A tyrosine in the last helix of aspartate racemase from Alkaliphilus serpentinus is the landmark of this site, and the starting design, a 63-residue minibinder, surrounds it with a helix and two loops. All structures and binding outcomes here come from prediction, and none has been measured.

Target sequence: MCFNELKKEINIPILNIIDETIKKVGSNRKITIFATETTFNSGLYQEGLSNSDNQFIFKDSWQERINTIIQMIKETRELYEIGFYWDELIKDAIETDVVDIIIACTDLSVLKNNFSDKVNFIDSSQVLAESVEKEYLKY

Starting binder sequence: RLDPKEIRELVKEVIKEAFEEAKEEGLSSAEAVERAAELLSERLKERGDPFPVVVVLANFDVV

Predicted starting complex, target first:
Amino acid sequence: MCFNELKKEINIPILNIIDETIKKVGSNRKITIFATETTFNSGLYQEGLSNSDNQFIFKDSWQERINTIIQMIKETRELYEIGFYWDELIKDAIETDVVDIIIACTDLSVLKNNFSDKVNFIDSSQVLAESVEKEYLKY
Amino acid sequence: RLDPKEIRELVKEVIKEAFEEAKEEGLSSAEAVERAAELLSERLKERGDPFPVVVVLANFDVV
Repeated sequence: MCFNELKKEINIPILNIIDETIKKVGSNRKITIFATETTFNSGLYQEGLSNSDNQFIFKDSWQERINTIIQMIKETRELYEIGFYWDELIKDAIETDVVDIIIACTDLSVLKNNFSDKVNFIDSSQVLAESVEKEYLKY
Repeated sequence: RLDPKEIRELVKEVIKEAFEEAKEEGLSSAEAVERAAELLSERLKERGDPFPVVVVLANFDVV
């Protein structure tokens, strides 16, 4: 049973992490996505964002840098070392005039996001949690 | 009834746990999505909370 068919047949909240995350992005925004290579290559976020005149920005070298950061987290490397690479990636995104950074990887969600005065961070797991809370409050 | 912080933390724990379980068991994307939905329901029931919600993770690497 696909997602849309399930919503029609049962009257309970069904929350899709991608749909809820995309709802947090306005229109006419310059956006990038920091996620696993699998998530990026799925194109699901890119497809969802295309309907609002948003500009998706992603440089060729960023995915390898993200993959490296994820691996460092899994190897339990020192926070100051991981943080350095994370900060550099964020700064490079800011230099492309990105205004929204979607973080769509639970491993990356543990990192501290500096430069929040210059760019907006949208974490998919945090967004989903907030959407569930919103439905819970109505219940 | 859970307070707002408790429900947010539960959801984040469920997402993380479902992701780790899928990796350990070699689940397909479809199996992983189904498991995440089941896990949230199970955790709420363990706390005696009948809150009916289904969460869908379209791709486990996306969470």

That tyrosine is the target's Tyr136. The binder's first helix lies along the target helix running from Ser124 to Leu137, while a short binder strand pairs with the target backbone from Pro13 to Ile17. Each variant is made from, and compared with, the best design so far, called the template. Substitutions are always in the binder.

Arg8Asn with Phe51Tyr is predicted to be strongly deleterious. In the template, helical Arg8 lies across the target's Ala129, Glu130 and Glu133, forming a salt bridge with the last, and the loop residue Phe51 rests against the target's Glu135, Tyr136 and Tyr139. The variant has no reliable docked structure. Asparagine is short and a poor helix former, and tyrosine adds a hydroxyl that needs a partner, so either could be responsible.

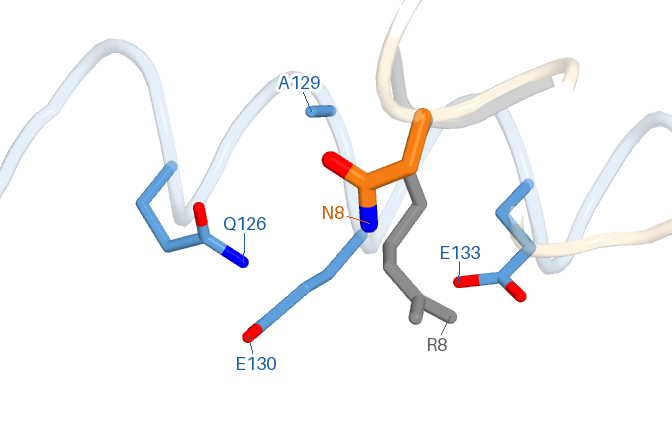
Arg8Asn near Ala129, Glu130 and Glu133, with the old side chain in gray, the new one in orange and target residues in blue. In every panel, a dashed line is a polar contact in that particular model; the text follows the consensus of the predictions, so the two can differ.

With Ile7Pro, computed binding goes down sharply. Ile7, early in the binder's first helix, sits against the target's Val132, Glu133 and Tyr136, and the proline variant cannot be placed with confidence. Proline offers less hydrophobic reach and lacks the backbone NH of a helical hydrogen bond, so it probably disturbs both the contact and the helix.

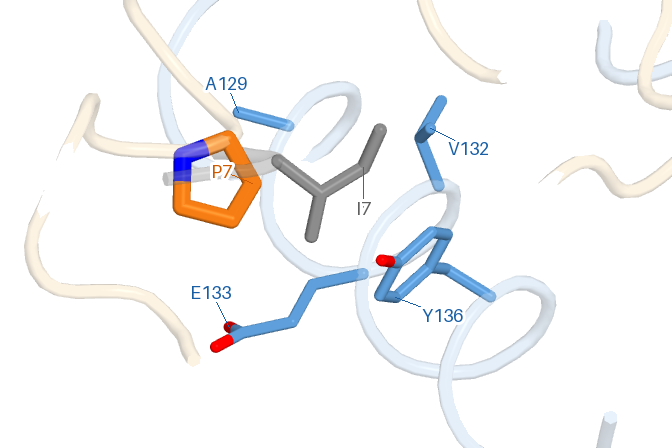
Ile7Pro beside target Val132, Glu133 and Tyr136.

Leu2Val plus Phe51Leu is expected to reduce affinity. Both loop positions border the target's Tyr136: Leu2 meets it with a backbone hydrogen bond and close packing, and Phe51 also reaches Glu135 and Tyr139. No dependable pose emerges. Smaller side chains may cover the tyrosines less well, though their separate effects are unknown.

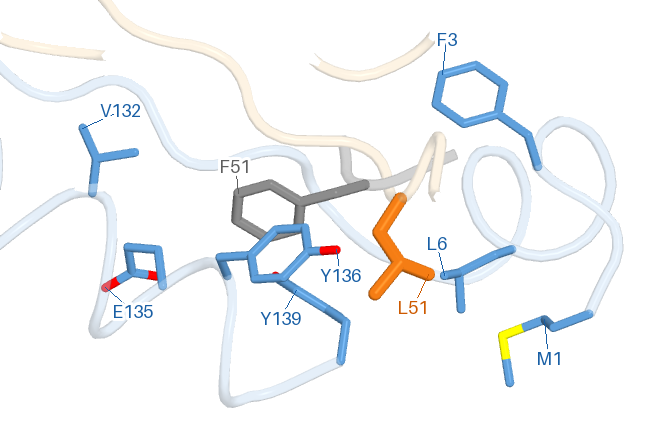
Phe51Leu with the surrounding target residues, including Glu135, Tyr136 and Tyr139.

Combining Arg1Gln and Arg8Tyr lowers computed binding steeply. The N-terminal Arg1 lies against the target's Tyr136 and Tyr139 and hydrogen-bonds to their backbone, while Arg8 spans Ala129, Glu130 and Glu133. The docking becomes uncertain. Glutamine may fall short at the terminus, or a rigid ring may fit poorly against the target helix.

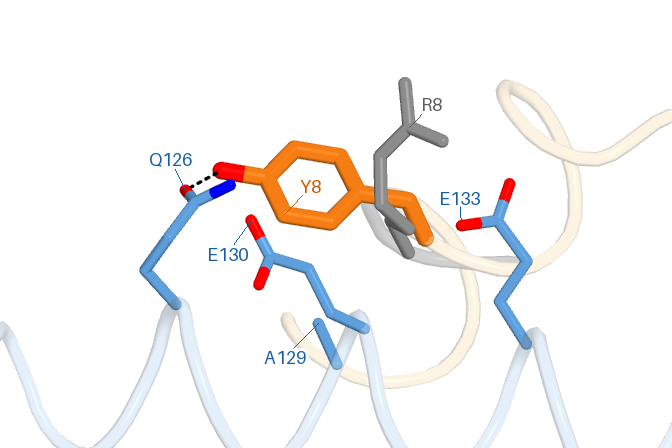
Arg8Tyr facing target Gln126, Ala129, Glu130 and Glu133.

Arg1Ser on its own is predicted to be highly deleterious, and no convincing complex is modelled. Serine is too short to reproduce the way arginine stretches along the target's Tyr136 and Tyr139. Although it is the very first residue, Arg1 appears to help secure the binder at the end of the target helix.

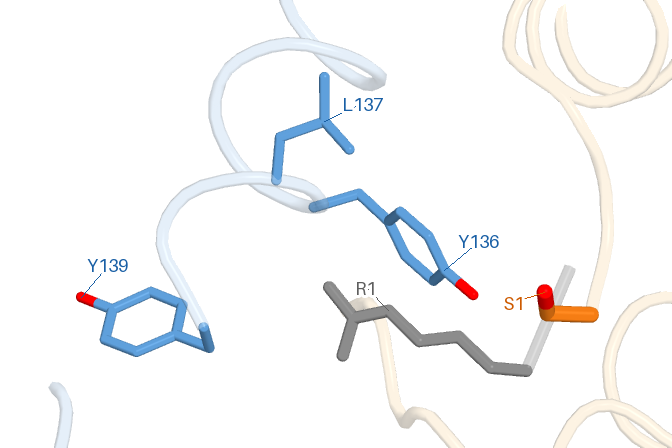
Arg1Ser next to target Tyr136, Leu137 and Tyr139.

Lys12Leu is predicted to be neutral. Lys12, in the first helix, donates a hydrogen bond to the target's Gln126, whereas leucine settles against Ser125, Gln126 and Ala129. On this template the added packing seems to make up for the lost polar contact. With no gain, the lysine stays.

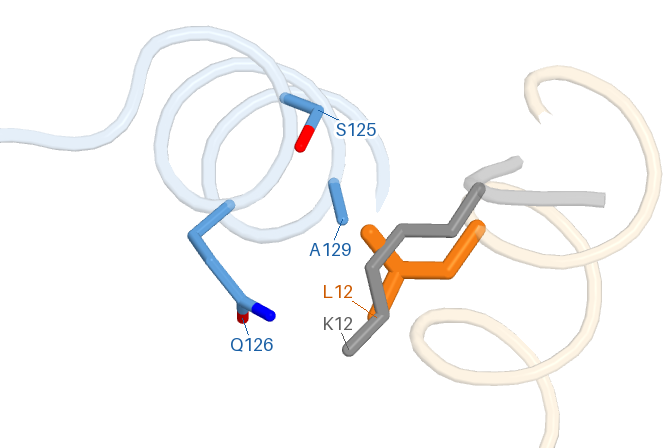
Lys12Leu opposite target Ser125, Gln126 and Ala129.

Computed binding goes down when Phe51Leu is paired with Val55Leu. Phe51 normally meets the target's Glu135, Tyr136 and Tyr139, and Val55 points from the binder strand toward Leu128. The variant's position on the target is unresolved. Leucine lacks both the aromatic face of phenylalanine and the strand preference of valine. Both variants containing Phe51Leu fare worse, which casts suspicion on it without isolating it.

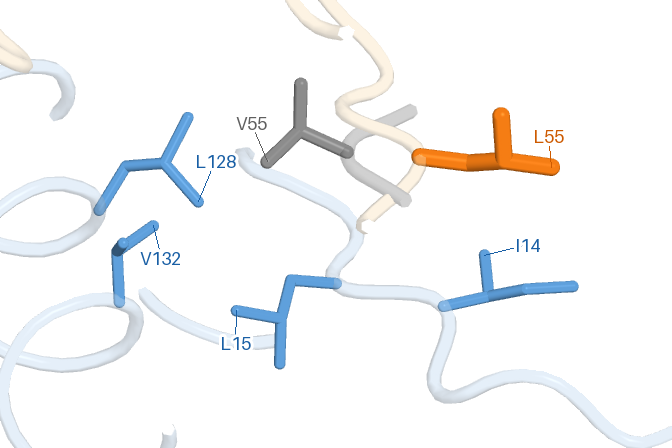
Val55Leu among target Ile14, Leu15, Leu128 and Val132.

Arg1Leu together with Pro50Val is expected to reduce affinity. In the template, Arg1 bonds to the backbone of the target's Tyr136 and Tyr139, and the backbone of the loop residue Pro50 bonds to Tyr139. No trustworthy pose is found. Leucine has neither the reach nor the donors of arginine, and valine may loosen a loop that proline holds in shape.

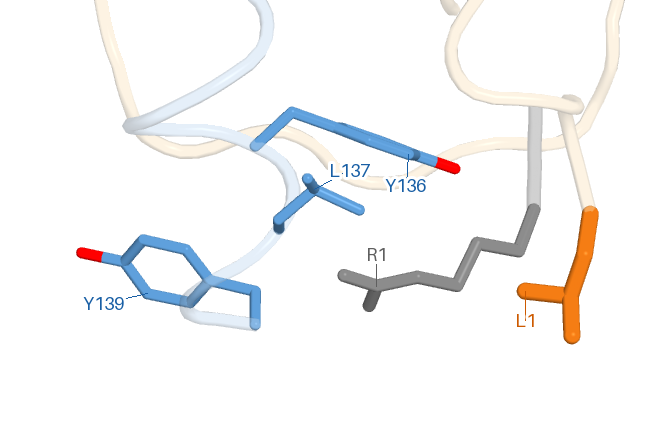
Arg1Leu close to target Tyr136, Leu137 and Tyr139.

Val11Ile brings a large drop in computed binding. Val11 faces the target's Ala129 and Val132 where the two helices meet, and with isoleucine the model no longer settles on a binding mode. The substitution adds just one carbon, which suggests that the helices fit too closely here to accept more bulk.

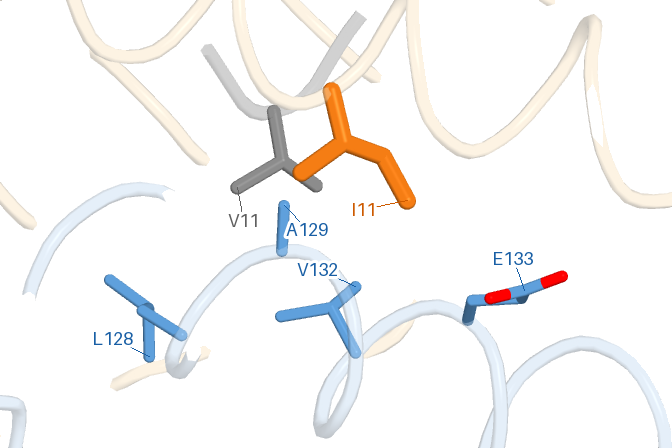
Val11Ile against target Leu128, Ala129, Val132 and Glu133.

Val54Tyr is predicted to be beneficial. Like valine, tyrosine at this strand position makes backbone hydrogen bonds with the target's Pro13 and Leu15 and lies against Ile14. Elsewhere, the binder's Lys16 gains a contact with target Thr106. The ring may cover the edge of the target strand more fully, but the unchanged local contacts do not establish a reason. This variant becomes the template.

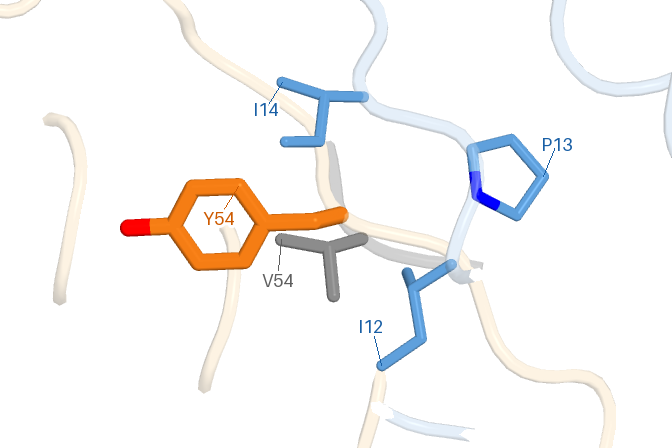
Val54Tyr alongside target Ile12, Pro13 and Ile14.

Phe19His is expected to enhance affinity. Phe19, farther along the first helix, only grazes the target's Thr106. Histidine lightly touches both Thr106 and Asp107, while the contact between binder Lys16 and Thr106 disappears. A smaller ring that can form hydrogen bonds plausibly suits this polar patch better. His19 is carried forward.

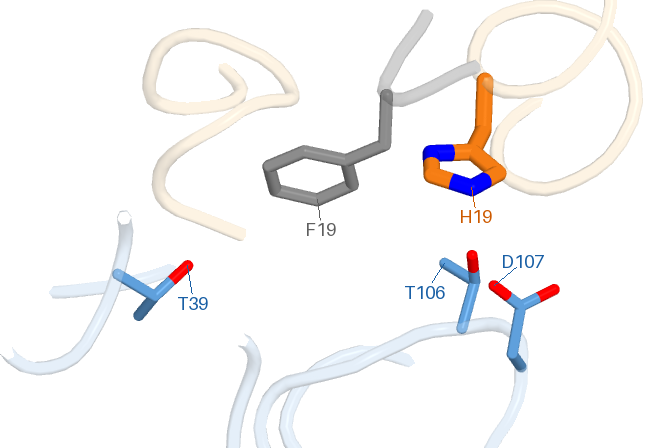
Phe19His near target Thr39, Thr106 and Asp107.

Arg1His with the reversion His19Phe is predicted to be severely deleterious, leaving no credible pose. The variant gives up the arginine that lies against the target's Tyr139 and bonds to the nearby backbone, and it returns a nonpolar ring to Thr106 and Asp107. Arg1 and His19 have each outperformed a replacement in single substitutions, so both losses may contribute.

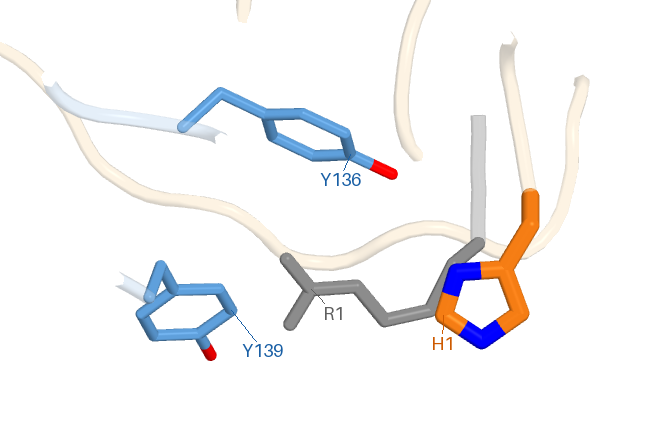
Arg1His beside target Tyr136 and Tyr139.

Computed binding goes up with Tyr54His and Leu57Val. His54 keeps the backbone pairing with the target's Pro13 and Leu15 and the contact with Ile14. Val57, just past the binder strand, meets target Ile17 as leucine does. Since the partners are the same, the contacts leave the gain unexplained, and neither substitution can be credited alone. Both enter the template.

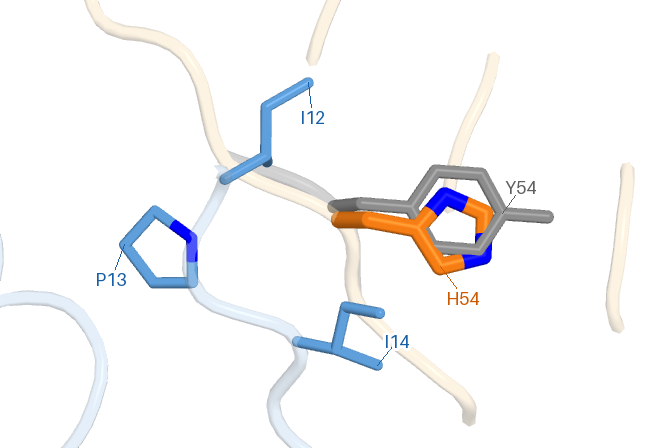
Tyr54His alongside target Ile12, Pro13 and Ile14.

The pair Arg8Ile and Lys23Arg is predicted to be beneficial. Ile8 gives up the salt bridge to the target's Glu133 but lies against Ala129, Glu130 and Glu133, where Arg8 in this template reaches only Ala129 and Glu133. Lys23, in the same helix, sits near the like-charged target Lys74, and arginine, still positive, brushes both Lys74 and Asp107. Binder Pro4 gains a contact with Leu137, and Val11 loses one with Leu128.

The salt bridge is evidently dispensable in this combination. Isoleucine may fit well over the alanine and the nonpolar stems of the glutamates, and arginine may profit from the nearby aspartate, but their shares cannot be separated. Both are kept.

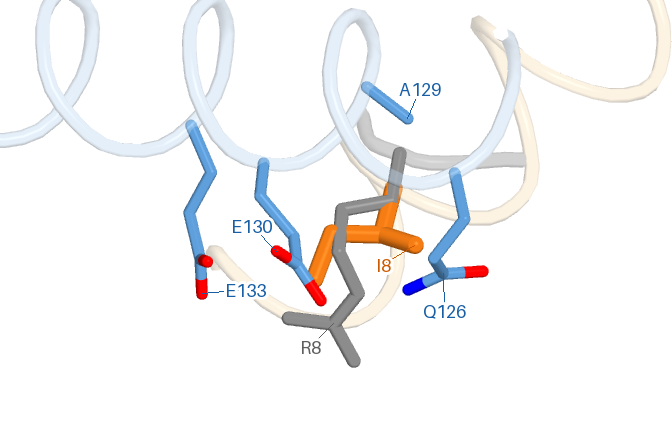
Arg8Ile facing target Ala129, Glu130 and Glu133.

Val53Pro with His54Tyr is expected to reduce affinity greatly. Val53, just before the binder strand, skims the target's Ile12, Pro13 and Leu15, whereas proline has no stable partner. Tyr54 meets Ile12 and lacks the backbone bonds that His54 makes to Pro13 and Leu15. The binder shifts: its Val55, Val57 and Ala58 find new partners, while Arg1, Pro4 and Ile7 lose target Tyr139, Leu137 and Val132, respectively. Tyr54 pairs normally in earlier templates, making proline the likelier cause.

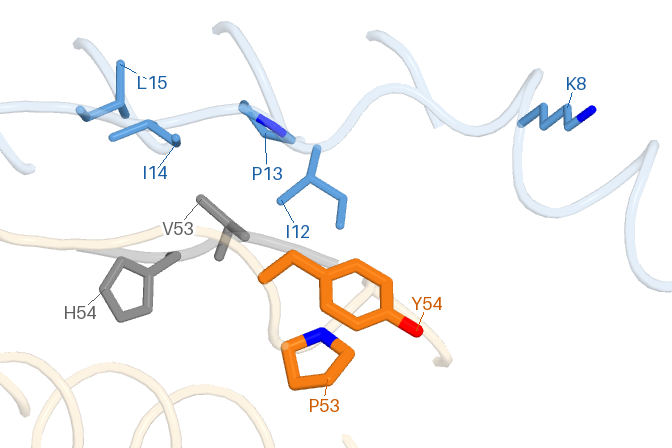
His54Tyr and Val53Pro near target Ile12, Pro13, Ile14 and Leu15.

On the current template, Lys12Leu is predicted to be deleterious. Lys12 now both hydrogen-bonds to the target's Gln126 and lies against Gln126 and Ala129. Leucine contacts Ser125 and Ala129 but leaves Gln126 altogether. Binder His54 and Val56 gain contacts along the target strand, while Arg1, Pro4 and Ile8 lose Tyr139, Leu137 and Glu130. The same substitution is neutral in the starting design, perhaps because lysine contributes less there and leucine still reaches Gln126.

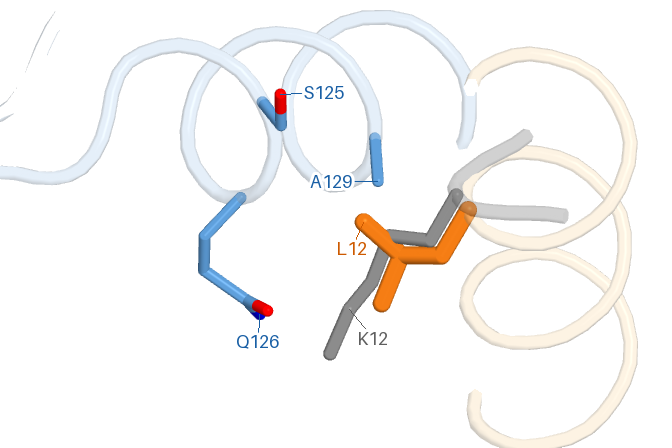
Lys12Leu opposite target Ser125, Gln126 and Ala129.

Ile7Phe sends computed binding far down. Phenylalanine touches the same target residues as isoleucine: Val132, Glu133 and Tyr136. However, binder Arg1 loses Tyr139, Pro4 loses Leu137, and His54 loses its backbone bond to Pro13, with only a new contact between Val56 and target Ile14 in return. The larger ring probably wedges the surfaces apart enough to spoil contacts elsewhere.

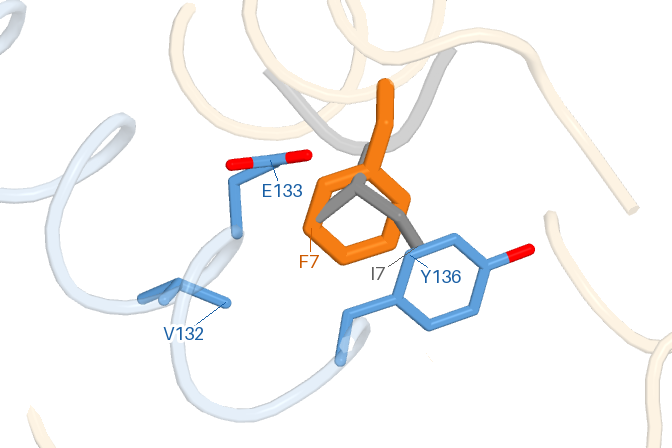
Ile7Phe beside target Val132, Glu133 and Tyr136.

Ile7Val combined with Val53Pro is predicted to be strongly deleterious. The shorter Val7 retains the target's Glu133 and Tyr136 but not Val132. Pro53 leaves the neighborhood of Pro13 for Tyr136 and Tyr139 as the binder is displaced. Binder Leu44, His54 and Val55 pick up contacts, while Arg1, Pro4 and Phe51 lose Tyr139, Leu137 and Glu135. An underfilled position 7 could contribute, though the movement recalls the previous proline variant at 53.

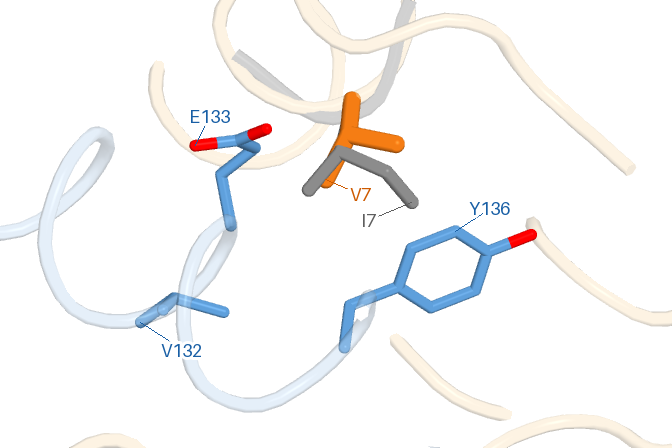
Ile7Val beside target Val132, Glu133 and Tyr136.

Val53Pro with Asn59Ile is expected to reduce affinity by a wide margin. Pro53 makes no lasting contact, and Ile59, in the loop after the strand, trades asparagine's hydrogen bond to the target's Ser124 for a glancing touch on Ile17. The pose changes again. Binder Val56 now pairs with Pro13, a sign that the strand has slipped register, and Leu2, Pro4 and Ile7 lose Tyr136, Leu137 and Val132. Every variant with Pro53 shifts, suggesting that it distorts the entry to the strand, although it is never tested alone.

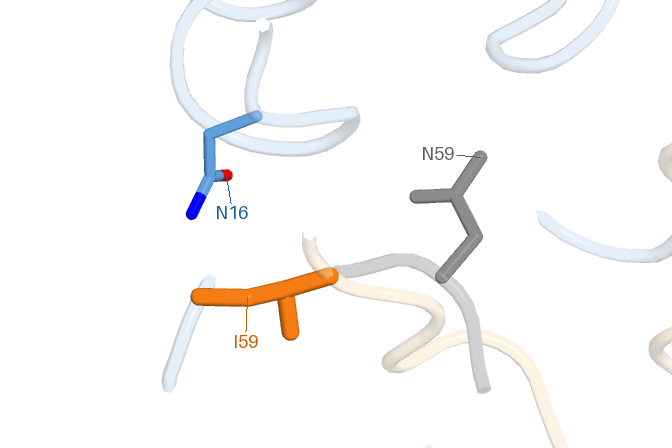
Asn59Ile near target Asn16, with the old binder laid onto the new pose.

The best design overall is the template carrying Arg8Ile, Phe19His, Lys23Arg, Val54His and Leu57Val. Its predicted binding is far better than that of the starting design, and its interface is modelled with confidence.

Final binder sequence: RLDPKEIIELVKEVIKEAHEEAREEGLSSAEAVERAAELLSERLKERGDPFPVHVVVANFDVV

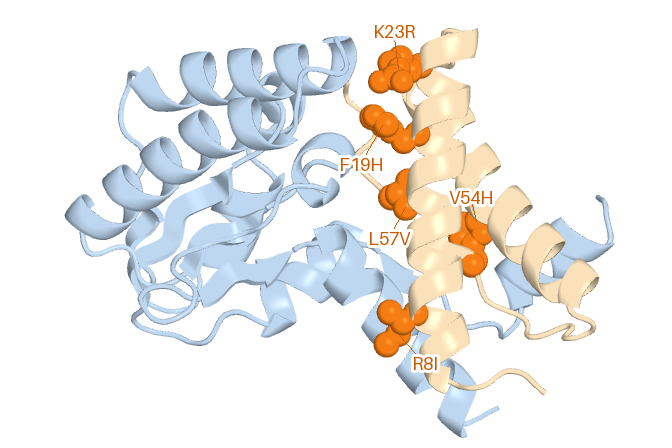
The final complex, with the target in pale blue, the binder in pale orange and the side chains that differ from the start as orange spheres.

The predictions favor a binder that encloses the target's Tyr136 and Tyr139 and fits closely along the helix leading to them. Around the tyrosines, that means a long arginine at binder position 1, supported by Leu2, Asp49 and the aromatic Phe51. Along the helix, it means aliphatic side chains of the proper size: isoleucine at 7, valine at 11 and, together with Arg23, isoleucine at 8. Polar target residues are met by polar partners, with Lys12 at Gln126, Asn59 at Ser124 and His19 at Asp107, to which it hydrogen-bonds in the final model.

The other anchor is the backbone pairing of binder positions 54 and 56 with the target's Pro13, Leu15 and Ile17. Position 54 accepts a ring, with histidine favored in combination with Val57, and Val55 supplies a hydrophobic contact to Leu128. The models argue against shortening Arg1, adding bulk at 7 or 11, replacing Lys12 with leucine in the improved design, and placing proline at 7 or, on less direct evidence, at 53.